# Nanobody substitutions against a gamma-glutamylcyclotransferase AIG2-like domain

The target is a gamma-glutamylcyclotransferase AIG2-like domain-containing protein from Candidatus Roizmanbacteria.

Target sequence: MIQYSMDPALKKVVFTFGTLYEPRITKALLGELPEYFDAELVGFSIYRGGPDQLPDKVKQDIIAHRGSLGGLTYHFAKPDDSENVITGRAWMITDLQEKILDAWERYPAWYQKQDVEVQDKQGHLKKAFVYTQDGDGDLVDLAVFERVPGGVQEYISEAKRVREDVLNHI

Starting nanobody (VHH), numbered sequentially along the chain: EVQLVESGGGLVQPGGSLRLSCVGSGRTDSIKFMGWYRQAPGQEPEFLARIWRGGKAFYADSVKGRFTISRDLAKSTVYLQMDYLKPEDTAVYYCNARELGSTDDAWGQGTQVTVSS

A model of the two together, with the target as the first chain:
């Protein structure tokens, strides 16, 4: 029997490909940078949403915290059985870090979680989850996908605010 | 359930080529990916190549450029073309597959490849 690669603990590995791919943002959000490995998610595509596609409650919450929706774009993954490959990072996180990520993603009101398997650089499949949406959006051409539109520093500031809010509401 | 049968192994001289075949029983539209591993005595199994449902192929660095995975959907068959074989490629070669919705792989019985003068 050929043994499949050793996996990390289930349900505590998150795959990120957008703003949380960037370690500076992830560290600001999670407090410390989790262990991670580069990974690929096969059979998913990235979609782009804008202000008009936001649920009304989420739109109002974003306006309350950020002042406006101007220039807002967001990305989400959906499975589609394509040959598309999303490149990203798989982070080994604690239960507390997952709660902070849930707040960042506004789970379950906006993003959902989907159990997946991601492929590491050695071809091993590792169990993880990814935040997804069922909503509408424009299919993103992966050749021009920009992980952190608008710059890193604004996201670091927002990440720190989200983290402090979660920690103060234990 | 998918059942897999490998063939095409054998003895080959260094620098030679072999093509392995893996025939699957079942519908190929229910298979998420098929791939190849190898295991030499006393070593851990080594991933070699995988071809996903959408056609994307991946290779381990150790065989990239020498090995090619391909498939014939009409025959429910995946192939591993192995070129420029070295004594270090000597191993039992296994085909595997994963069905949509499954967390477990199906495995073939293995086929021996021996690279020796």
């Amino acid at each position: 029997m050929i043994q499949y690669s050793m996996d990390p603990a289930l349900k505590k590995v998150v795959f990120t490909f957008g703003t949380l791919y960037e370690p500076r943002i992830t560290k600001a959000l999670l407090g410390e940078l989790p262990e991670y490995f580069d990974a690929e998610l096969v059979g998913f595509s990235i979609y782009r949403g804008g202000p008009d596609q936001l649920p009304d409650k989420v739109k109002q919450d974003i306006i309350a915290h950020r002042g406006s929706l101007g220039g807002l774009t967001y990305h989400f993954a959906k499975p589609d059985d394509s040959e598309n490959v999303i490149t990203g990072r798989a982070w080994m996180i604690t239960d507390l870090q997952e709660k902070i990520l849930d707040a960042w993603e506004r789970y379950p009101a906006w993003y959902q979680k989907q159990d997946v398997e991601v492929q590491d650089k050695q071809g091993h499949l590792k169990k993880a989850f990814v935040y997804t949406q069922d909503g509408d959006g424009d299919l993103v051409d992966l050749a021009v996908f920009e992980r952190v539109p608008g710059g890193v520093q604004e996201y670091i500031s927002e990440a720190k605010r989200v983290r402090e809010d979660v920690l103060n509401h234990i | 359930e998918v059942q897999l049968v490998e063939s095409g192994g054998g003895l080959v001289q260094p620098g030679g080529s072999l093509r392995l075949s893996c025939v699957g029983s079942g519908r190929t539209d229910s298979i998420k990916f098929m791939g190849w591993y190898r295991q030499a005595p006393g070593q851990e199994p080594e991933f070699l190549a995988r071809i996903w449902r959408g056609g994307k192929a991946f290779y381990a660095d150790s065989v990239k450029g020498r090995f090619t995975i391909s498939r014939d959907l009409a025959k429910s068959t995946v192939y591993l073309q192995m070129d420029y074989l070295k004594p270090e490629d000597t191993a039992v070669y296994y085909c595997n597959a994963r069905e949509l919705g499954s967390t477990d792989d199906a495995w073939g019985q293995g086929t021996q490849v021996t690279v020796s003068s």

Every structure and every effect on binding described here comes from computation, not from an experiment.

## CDR2 and the surface it faces

What happens when the starting nanobody, the first parent, receives p.Gly54Val/p.Gly55Gln/p.Phe58Leu/p.Arg98Lys?

Prediction: The combination is deleterious, and the candidate has no reliably modelled pose. In the parent's CDR2, Gly54 and Gly55 only graze the target loop around Glu83, while Phe58 rests against target Glu40, Val42, Val85 and Gln119. In CDR3, Arg98 forms a salt bridge with target Glu117. Leucine offers less surface than phenylalanine and lysine has less reach than arginine, but no single substitution can be blamed.

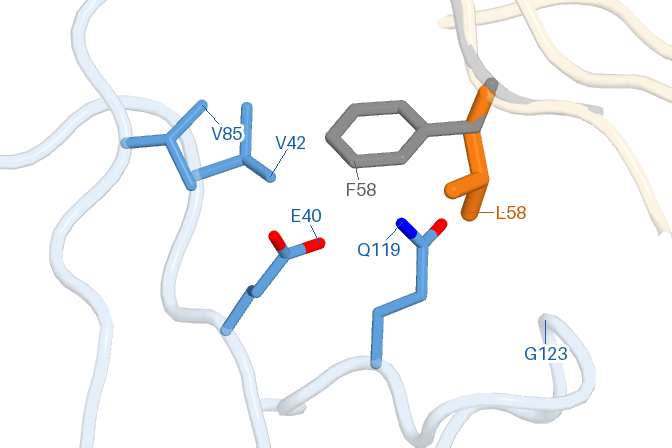
Binder p.Phe58Leu is overlaid on the parent's pose, with the old side chain gray, the new one orange, and target residues including Glu40, Val42, Val85 and Gln119 blue. These views use one predicted model apiece and draw its polar contacts as dashes; the discussion ignores those that don't recur across predictions.

How does p.Gly54Arg/p.Lys56Arg/p.Phe58Leu/p.Arg98Lys compare with the same parent?

Prediction: This candidate is expected to be a weaker binder, and its placement is also uncertain. It puts arginine beside the acidic target loop and replaces CDR2 Lys56, which lies against target Val85. Both candidates so far share Leu58 and Lys98, which casts suspicion on that pair without proving either harmful.

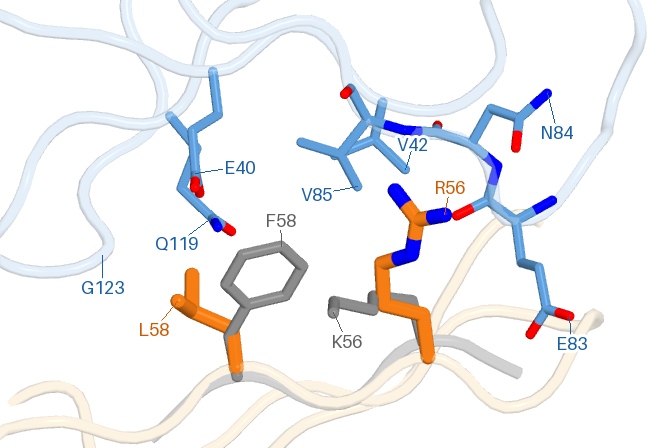
Binder p.Phe58Leu and p.Lys56Arg are overlaid on the parent's pose near target Glu40, Val42, Val85 and Gln119.

What does p.Gly54Ala do alone?

Prediction: It is neutral. Where glycine only brushes target Asp81, Ser82 and Glu83, alanine sits against Glu83 and hydrogen-bonds to it through the backbone. There is evidently room for a methyl group, but the added contact brings no predicted benefit, and the parent stays.

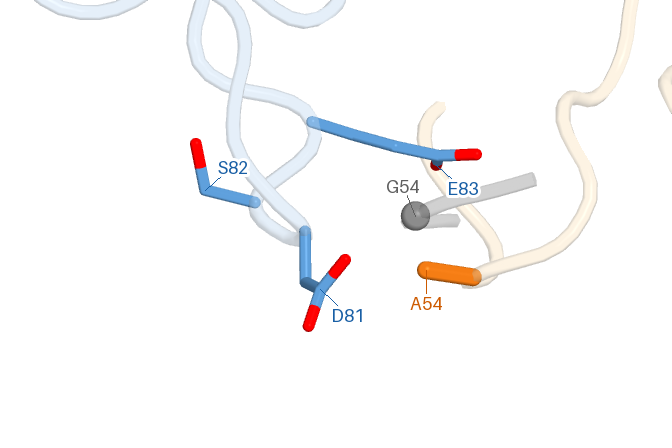
Binder p.Gly54Ala is shown with target Asp81, Ser82 and Glu83.

And p.Gly54Thr?

Prediction: Computed binding is again essentially unchanged. Threonine makes contact with target Ser82, so even a branched side chain seems to fit. Neither small replacement offers a charge to complement the loop's acids, and neither is kept.

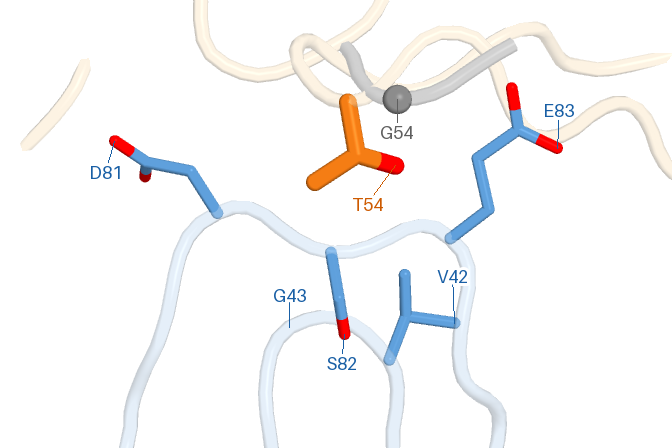
Binder p.Gly54Thr is shown near target Asp81, Ser82 and Glu83.

What follows from p.Arg50Ser?

Prediction: The substitution is predicted to destabilize the complex, leaving no dependable pose. CDR2 Arg50 hydrogen-bonds to target Gln119 and the backbone of Gly123, and lies along Leu125. Serine is probably too short to do this work. Because nothing else changes, the loss can be assigned to position 50.

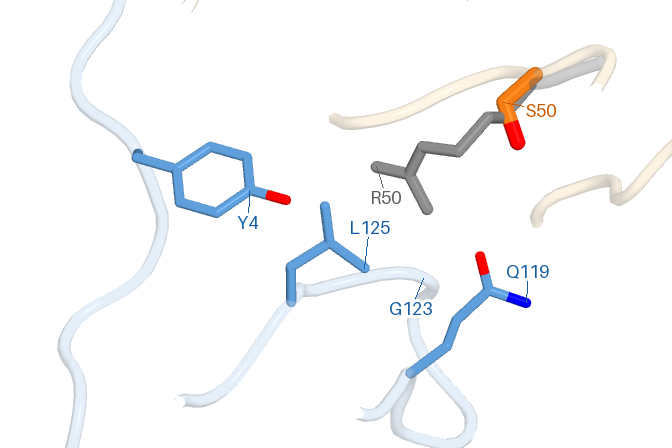
Binder p.Arg50Ser is overlaid on the parent's pose beside target Gln119, Gly123 and Leu125.

What is the effect of p.Trp52Tyr/p.Lys56Gly?

Prediction: It is a loss, and the candidate cannot be placed with confidence. CDR2 Trp52 covers target Val42 and Leu125 and hydrogen-bonds to Gln119. Tyrosine has a smaller ring system, and glycine removes the side chain that meets target Val85. Poorer coverage of these hydrophobic residues is a plausible cause, though the two substitutions cannot be separated.

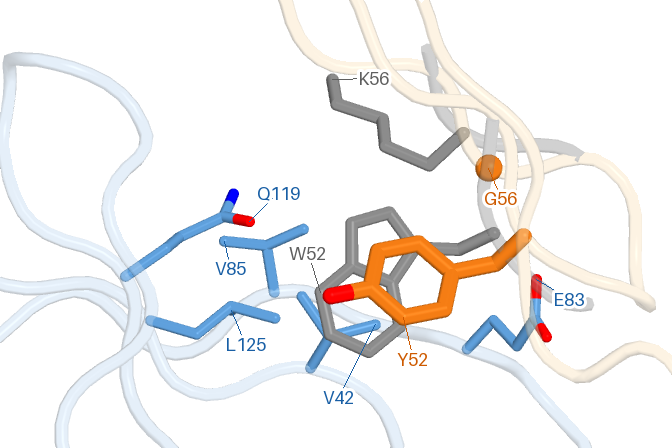
Binder p.Trp52Tyr and p.Lys56Gly are shown with target Val42, Val85, Gln119 and Leu125.

## CDR3, CDR1 and the neighboring loops

How does p.Thr103Trp, in CDR3, affect the complex?

Prediction: It is beneficial. Threonine has no persistent contact with the target, whereas tryptophan lies across target Asp115, Val116, Glu117 and Lys127. The broad indole ring probably helps by covering strand surface that a short side chain cannot reach. Elsewhere, binder Arg53 gains a salt bridge to target Asp81, and binder Phe58 loses contact with target Glu40. This candidate becomes the parent.

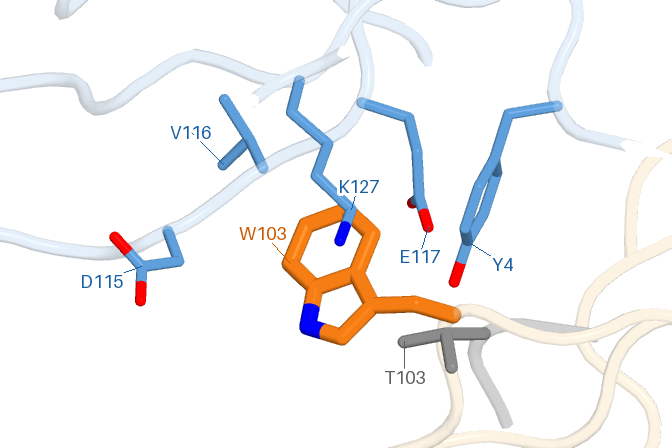
Binder p.Thr103Trp is shown with target Asp115, Val116, Glu117 and Lys127.

What does p.Lys32Glu/p.Arg53Tyr do to the new parent?

Prediction: It causes a large loss, with no trustworthy pose. CDR1 Lys32 pairs with target Glu117, and CDR2 Arg53 with target Asp81. Glutamate brings a like charge toward the first acid, and tyrosine cannot form a salt bridge with the second. The pair's result suggests that this acidic surface prefers positive partners.

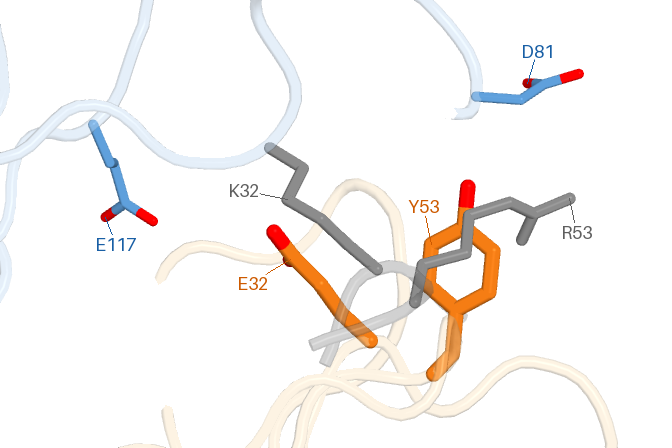
Binder p.Lys32Glu and p.Arg53Tyr are shown with target Asp81 and Glu117.

What about p.Thr28Ile, in CDR1?

Prediction: The effect is neutral, so the parent is retained. Neither threonine nor isoleucine makes lasting contact with the target. The salt bridge from binder Lys32 to target Glu117 disappears without an evident cost, suggesting that this particular bridge is dispensable.

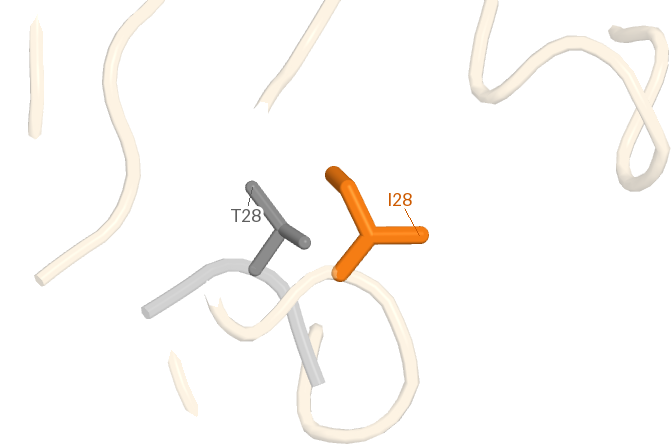
Binder p.Thr28Ile is shown with no target residue close enough to be drawn.

How does p.Gly54Arg/p.Gly101Glu/p.Ser102Asp/p.Trp103Tyr fare?

Prediction: Overall it is neutral, and it is not carried forward. Binder Arg54 lies against target Asp81 and Glu83, forming a salt bridge with Asp81 and hydrogen bonds to its backbone and to Glu83. Binder Arg53 trades its Asp81 bridge for a backbone hydrogen bond to Glu83.

In CDR3, however, Glu101, Asp102 and Tyr103 all lack steady target contacts, so the surface that Trp103 covers is given up. Binder Lys32 also loses its bridge to target Glu117, and binder Trp52 leaves target Leu125. A gain at the acidic loop may be offsetting these losses.

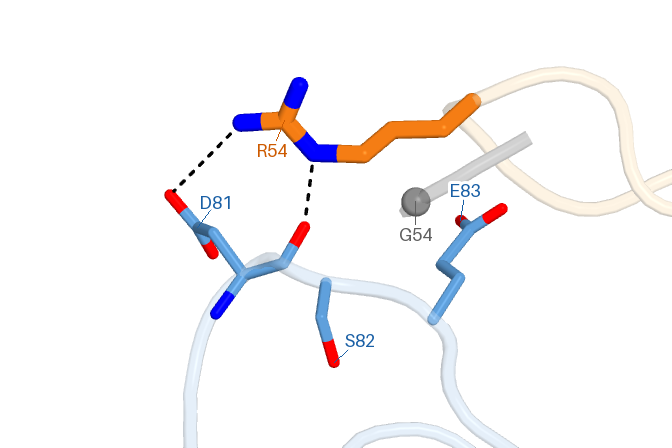
Binder p.Gly54Arg is shown with target Asp81, Ser82 and Glu83.

## The Glu40–Val85 patch, the Asp81 loop and their surroundings

What is the result of p.Lys32Arg/p.Lys56Tyr?

Prediction: The pair gives a large gain and defines the next parent. Binder Arg32 keeps the salt bridge to target Glu117. Where Lys56 meets only target Val85, Tyr56 contacts Glu40, Val42 and Val85 and hydrogen-bonds to Glu40. Tyrosine suits such a mixed patch, with a ring for the valines and a hydroxyl for the acid.

Nearby, binder Trp52 settles against target Gln119, and binder Phe58 exchanges target Val42 for Gly123. The contacts point to Tyr56 as the likelier contributor, although it is not tested alone.

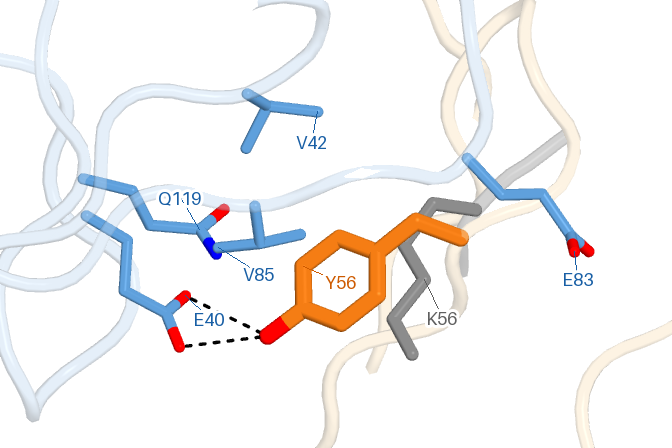
Binder p.Lys56Tyr is shown with target Glu40, Val42 and Val85.

What happens on adding p.Thr28Ile/p.Gly54Arg/p.Ala57Ile/p.Ser102Asp?

Prediction: The candidate is expected to be a stronger binder, and all four substitutions pass into the parent. Binder Arg54 replaces a glancing touch with close contact along target Asp81, Ser82 and Glu83, including a salt bridge and hydrogen bonds. The backbones of binder Arg53 and Gly55 now bond to Glu83 too. Binder Trp52 gains contact with Glu83 but leaves target Gln119, and binder Arg32 loses its bridge to target Glu117.

Binder positions 28, 57 and 102 have no steady target contact before or after. Arg54, this time with Trp103 preserved, is therefore the most plausible source of the gain, though indirect effects of the others remain possible.

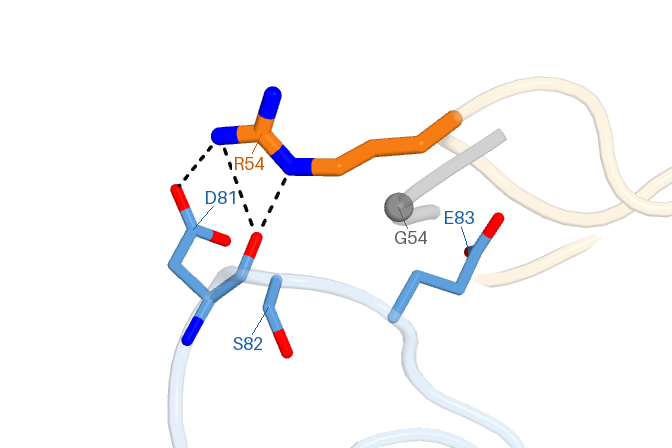
Binder p.Gly54Arg is shown beside target Asp81, Ser82 and Glu83.

How does the complex respond to p.Arg54Glu/p.Tyr56Phe?

Prediction: It is strongly destabilized. Binder Glu54 only skims the acidic loop, probably repelled by it, and binder residues 52, 53 and 55 lose their contacts with target Glu83. Phe56 still covers target Val42 and Val85, but it lacks the hydroxyl to bond with Glu40 and also loses the backbone bond that the parent's Tyr56 makes to Glu83. New contacts from binder Trp52 to target Gln119 and binder Phe58 to target Gln122 do not compensate. How the cost divides between the substitutions is unknown.

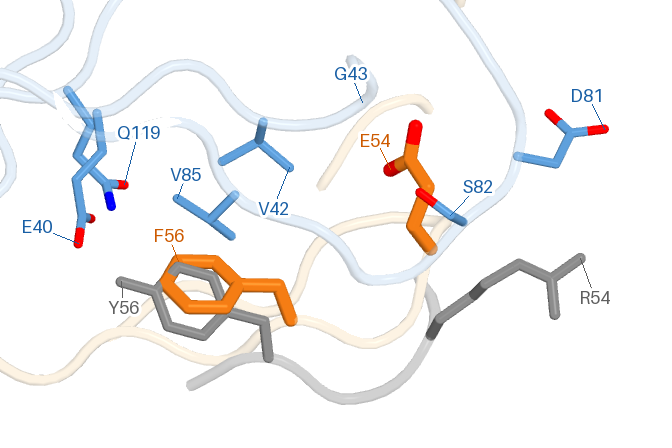
Binder p.Arg54Glu and p.Tyr56Phe are shown with target Glu40, Val42, Asp81, Ser82 and Val85.

What does p.Trp52Val/p.Tyr56Val/p.Phe58Thr/p.Trp103His do?

Prediction: It is severely deleterious, and no convincing pose emerges. In the parent, Trp52 covers target Val42, Glu83 and Leu125, and Tyr56 the patch beside Glu40. Phe58 rests on target Gln119, Lys121 and Gly123, and Trp103 on target Asp115 to Glu117. Every replacement is smaller, so the loss probably reflects reduced coverage across much of the interface.

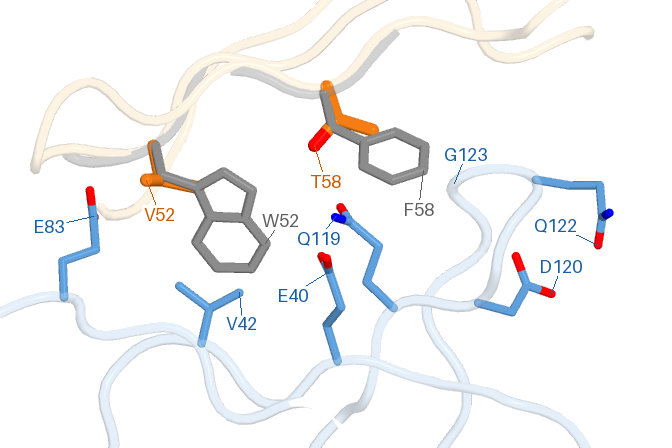
Binder p.Phe58Thr and p.Trp52Val are overlaid on the parent's pose near target Val42, Glu83, Gln119 and Gly123.

What is the outcome of p.Arg50Lys/p.Arg54Lys/p.Gly55Arg/p.Tyr56Ala?

Prediction: A much weaker binder is expected, with its position on the target unresolved. Lysine keeps the charge at binder positions 50 and 54 but lacks the guanidinium group that lets arginine bond to several partners. Arg55 adds bulk where the glycine backbone meets target Glu83, and Ala56 removes both ring and hydroxyl. Any of these could matter, and extra positive charge does not rescue the combination.

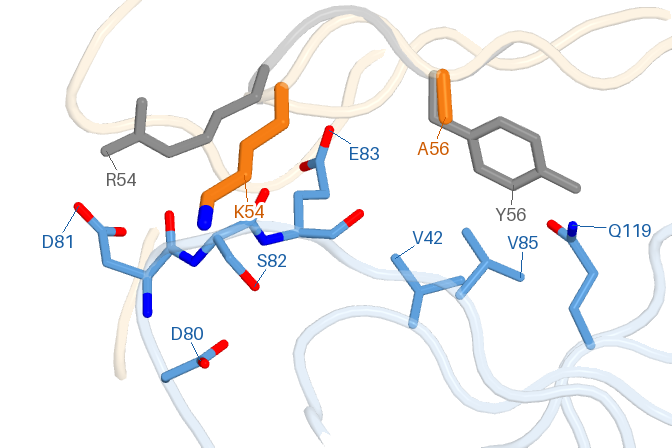
Binder p.Arg54Lys and p.Tyr56Ala are overlaid on the parent's pose near target Val42, Asp81, Glu83 and Val85.

How does p.Arg32Leu/p.Tyr56Glu compare with the parent?

Prediction: It brings a large loss, and the modelled pose is unreliable. Binder Arg32 has only a faint contact with target Val42 and Glu83 in this parent, so position 56 is the more obvious suspect. Glutamate there would replace the ring over the target's valines with a negative charge close to Glu40 and Glu83.

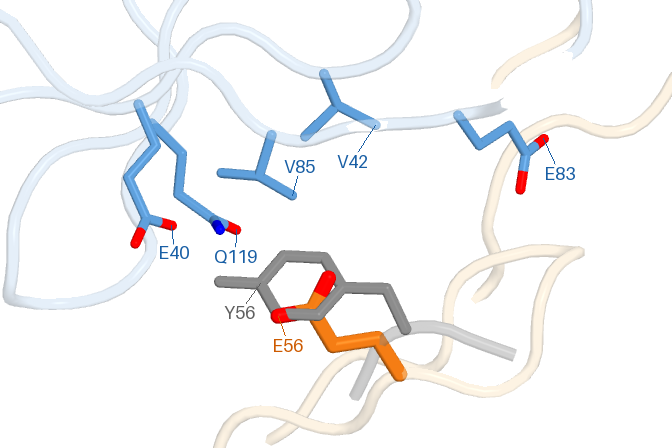
Binder p.Tyr56Glu is shown with target Glu40, Val42, Glu83 and Val85.

And p.Arg32Ser/p.Tyr56Leu?

Prediction: This pair is also strongly deleterious. Binder Ser32 has no persistent target contact. Leu56 touches target Val42 and Glu83 and keeps the backbone bond to Glu83, but it reaches neither Glu40 nor Val85. Binder Trp52 also loses target Leu125, and binder Phe58 loses target Lys121 and Gly123. Hydrophobicity alone seems insufficient at position 56, although removing Arg32 may contribute.

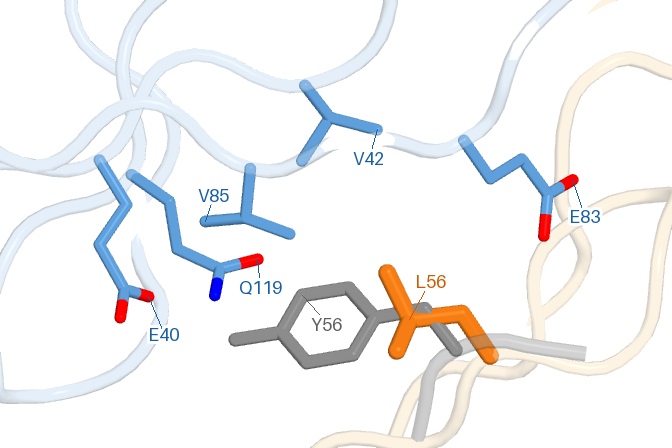
Binder p.Tyr56Leu is shown with target Glu40, Val42, Glu83 and Val85.

## The interface as a whole

The best design is the last parent, carrying p.Thr28Ile/p.Lys32Arg/p.Gly54Arg/p.Lys56Tyr/p.Ala57Ile/p.Ser102Asp/p.Thr103Trp. Its interface is confidently modelled, and it is expected to be a much stronger binder than the starting nanobody.

Its sequence: EVQLVESGGGLVQPGGSLRLSCVGSGRIDSIRFMGWYRQAPGQEPEFLARIWRRGYIFYADSVKGRFTISRDLAKSTVYLQMDYLKPEDTAVYYCNARELGDWDDAWGQGTQVTVSS

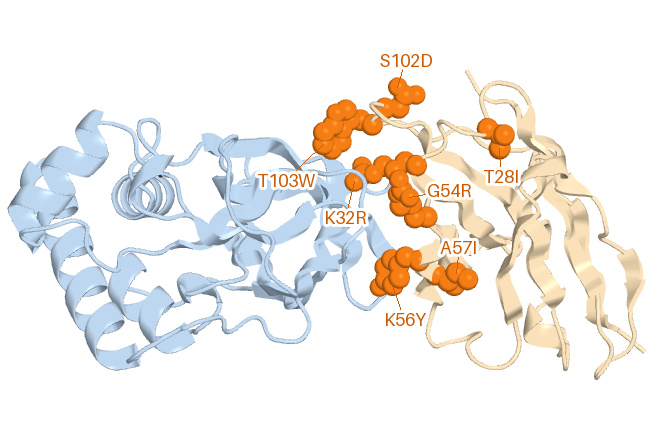
The whole final complex is shown with the target pale blue, the binder pale orange, and side chains that differ from the start as orange spheres.

The predictions favor a binder that combines broad aromatic side chains with arginines placed against specific acceptors. CDR2 carries most of the interface. Arg50 reaches target Gln119 and the Gly123 backbone, while Arg53 and Arg54 pair with target Asp81 and the backbone from 53 to 56 bonds to target Glu83. Tyr56 supplies a ring for target Val42 and Val85 and a hydroxyl for Glu40. Trp52 and Phe58 extend the aromatic cover, joined by CDR1 Phe33 on target Leu125 and framework Phe47 on target Gly123. In CDR3, Arg98 pairs with target Glu117 and Trp103 lies along the same strand.

Only Arg50 and Trp103 are supported by single substitutions, so the other preferences are inferred from combinations and contacts. Binder positions 28, 57 and 102 show no direct role, and the role of 32 is unresolved. The predictions argue against shortening Arg50, shrinking the aromatic side chains, replacing Tyr56, or putting acidic residues at binder positions 32, 54 and 56, close to the target's own acids.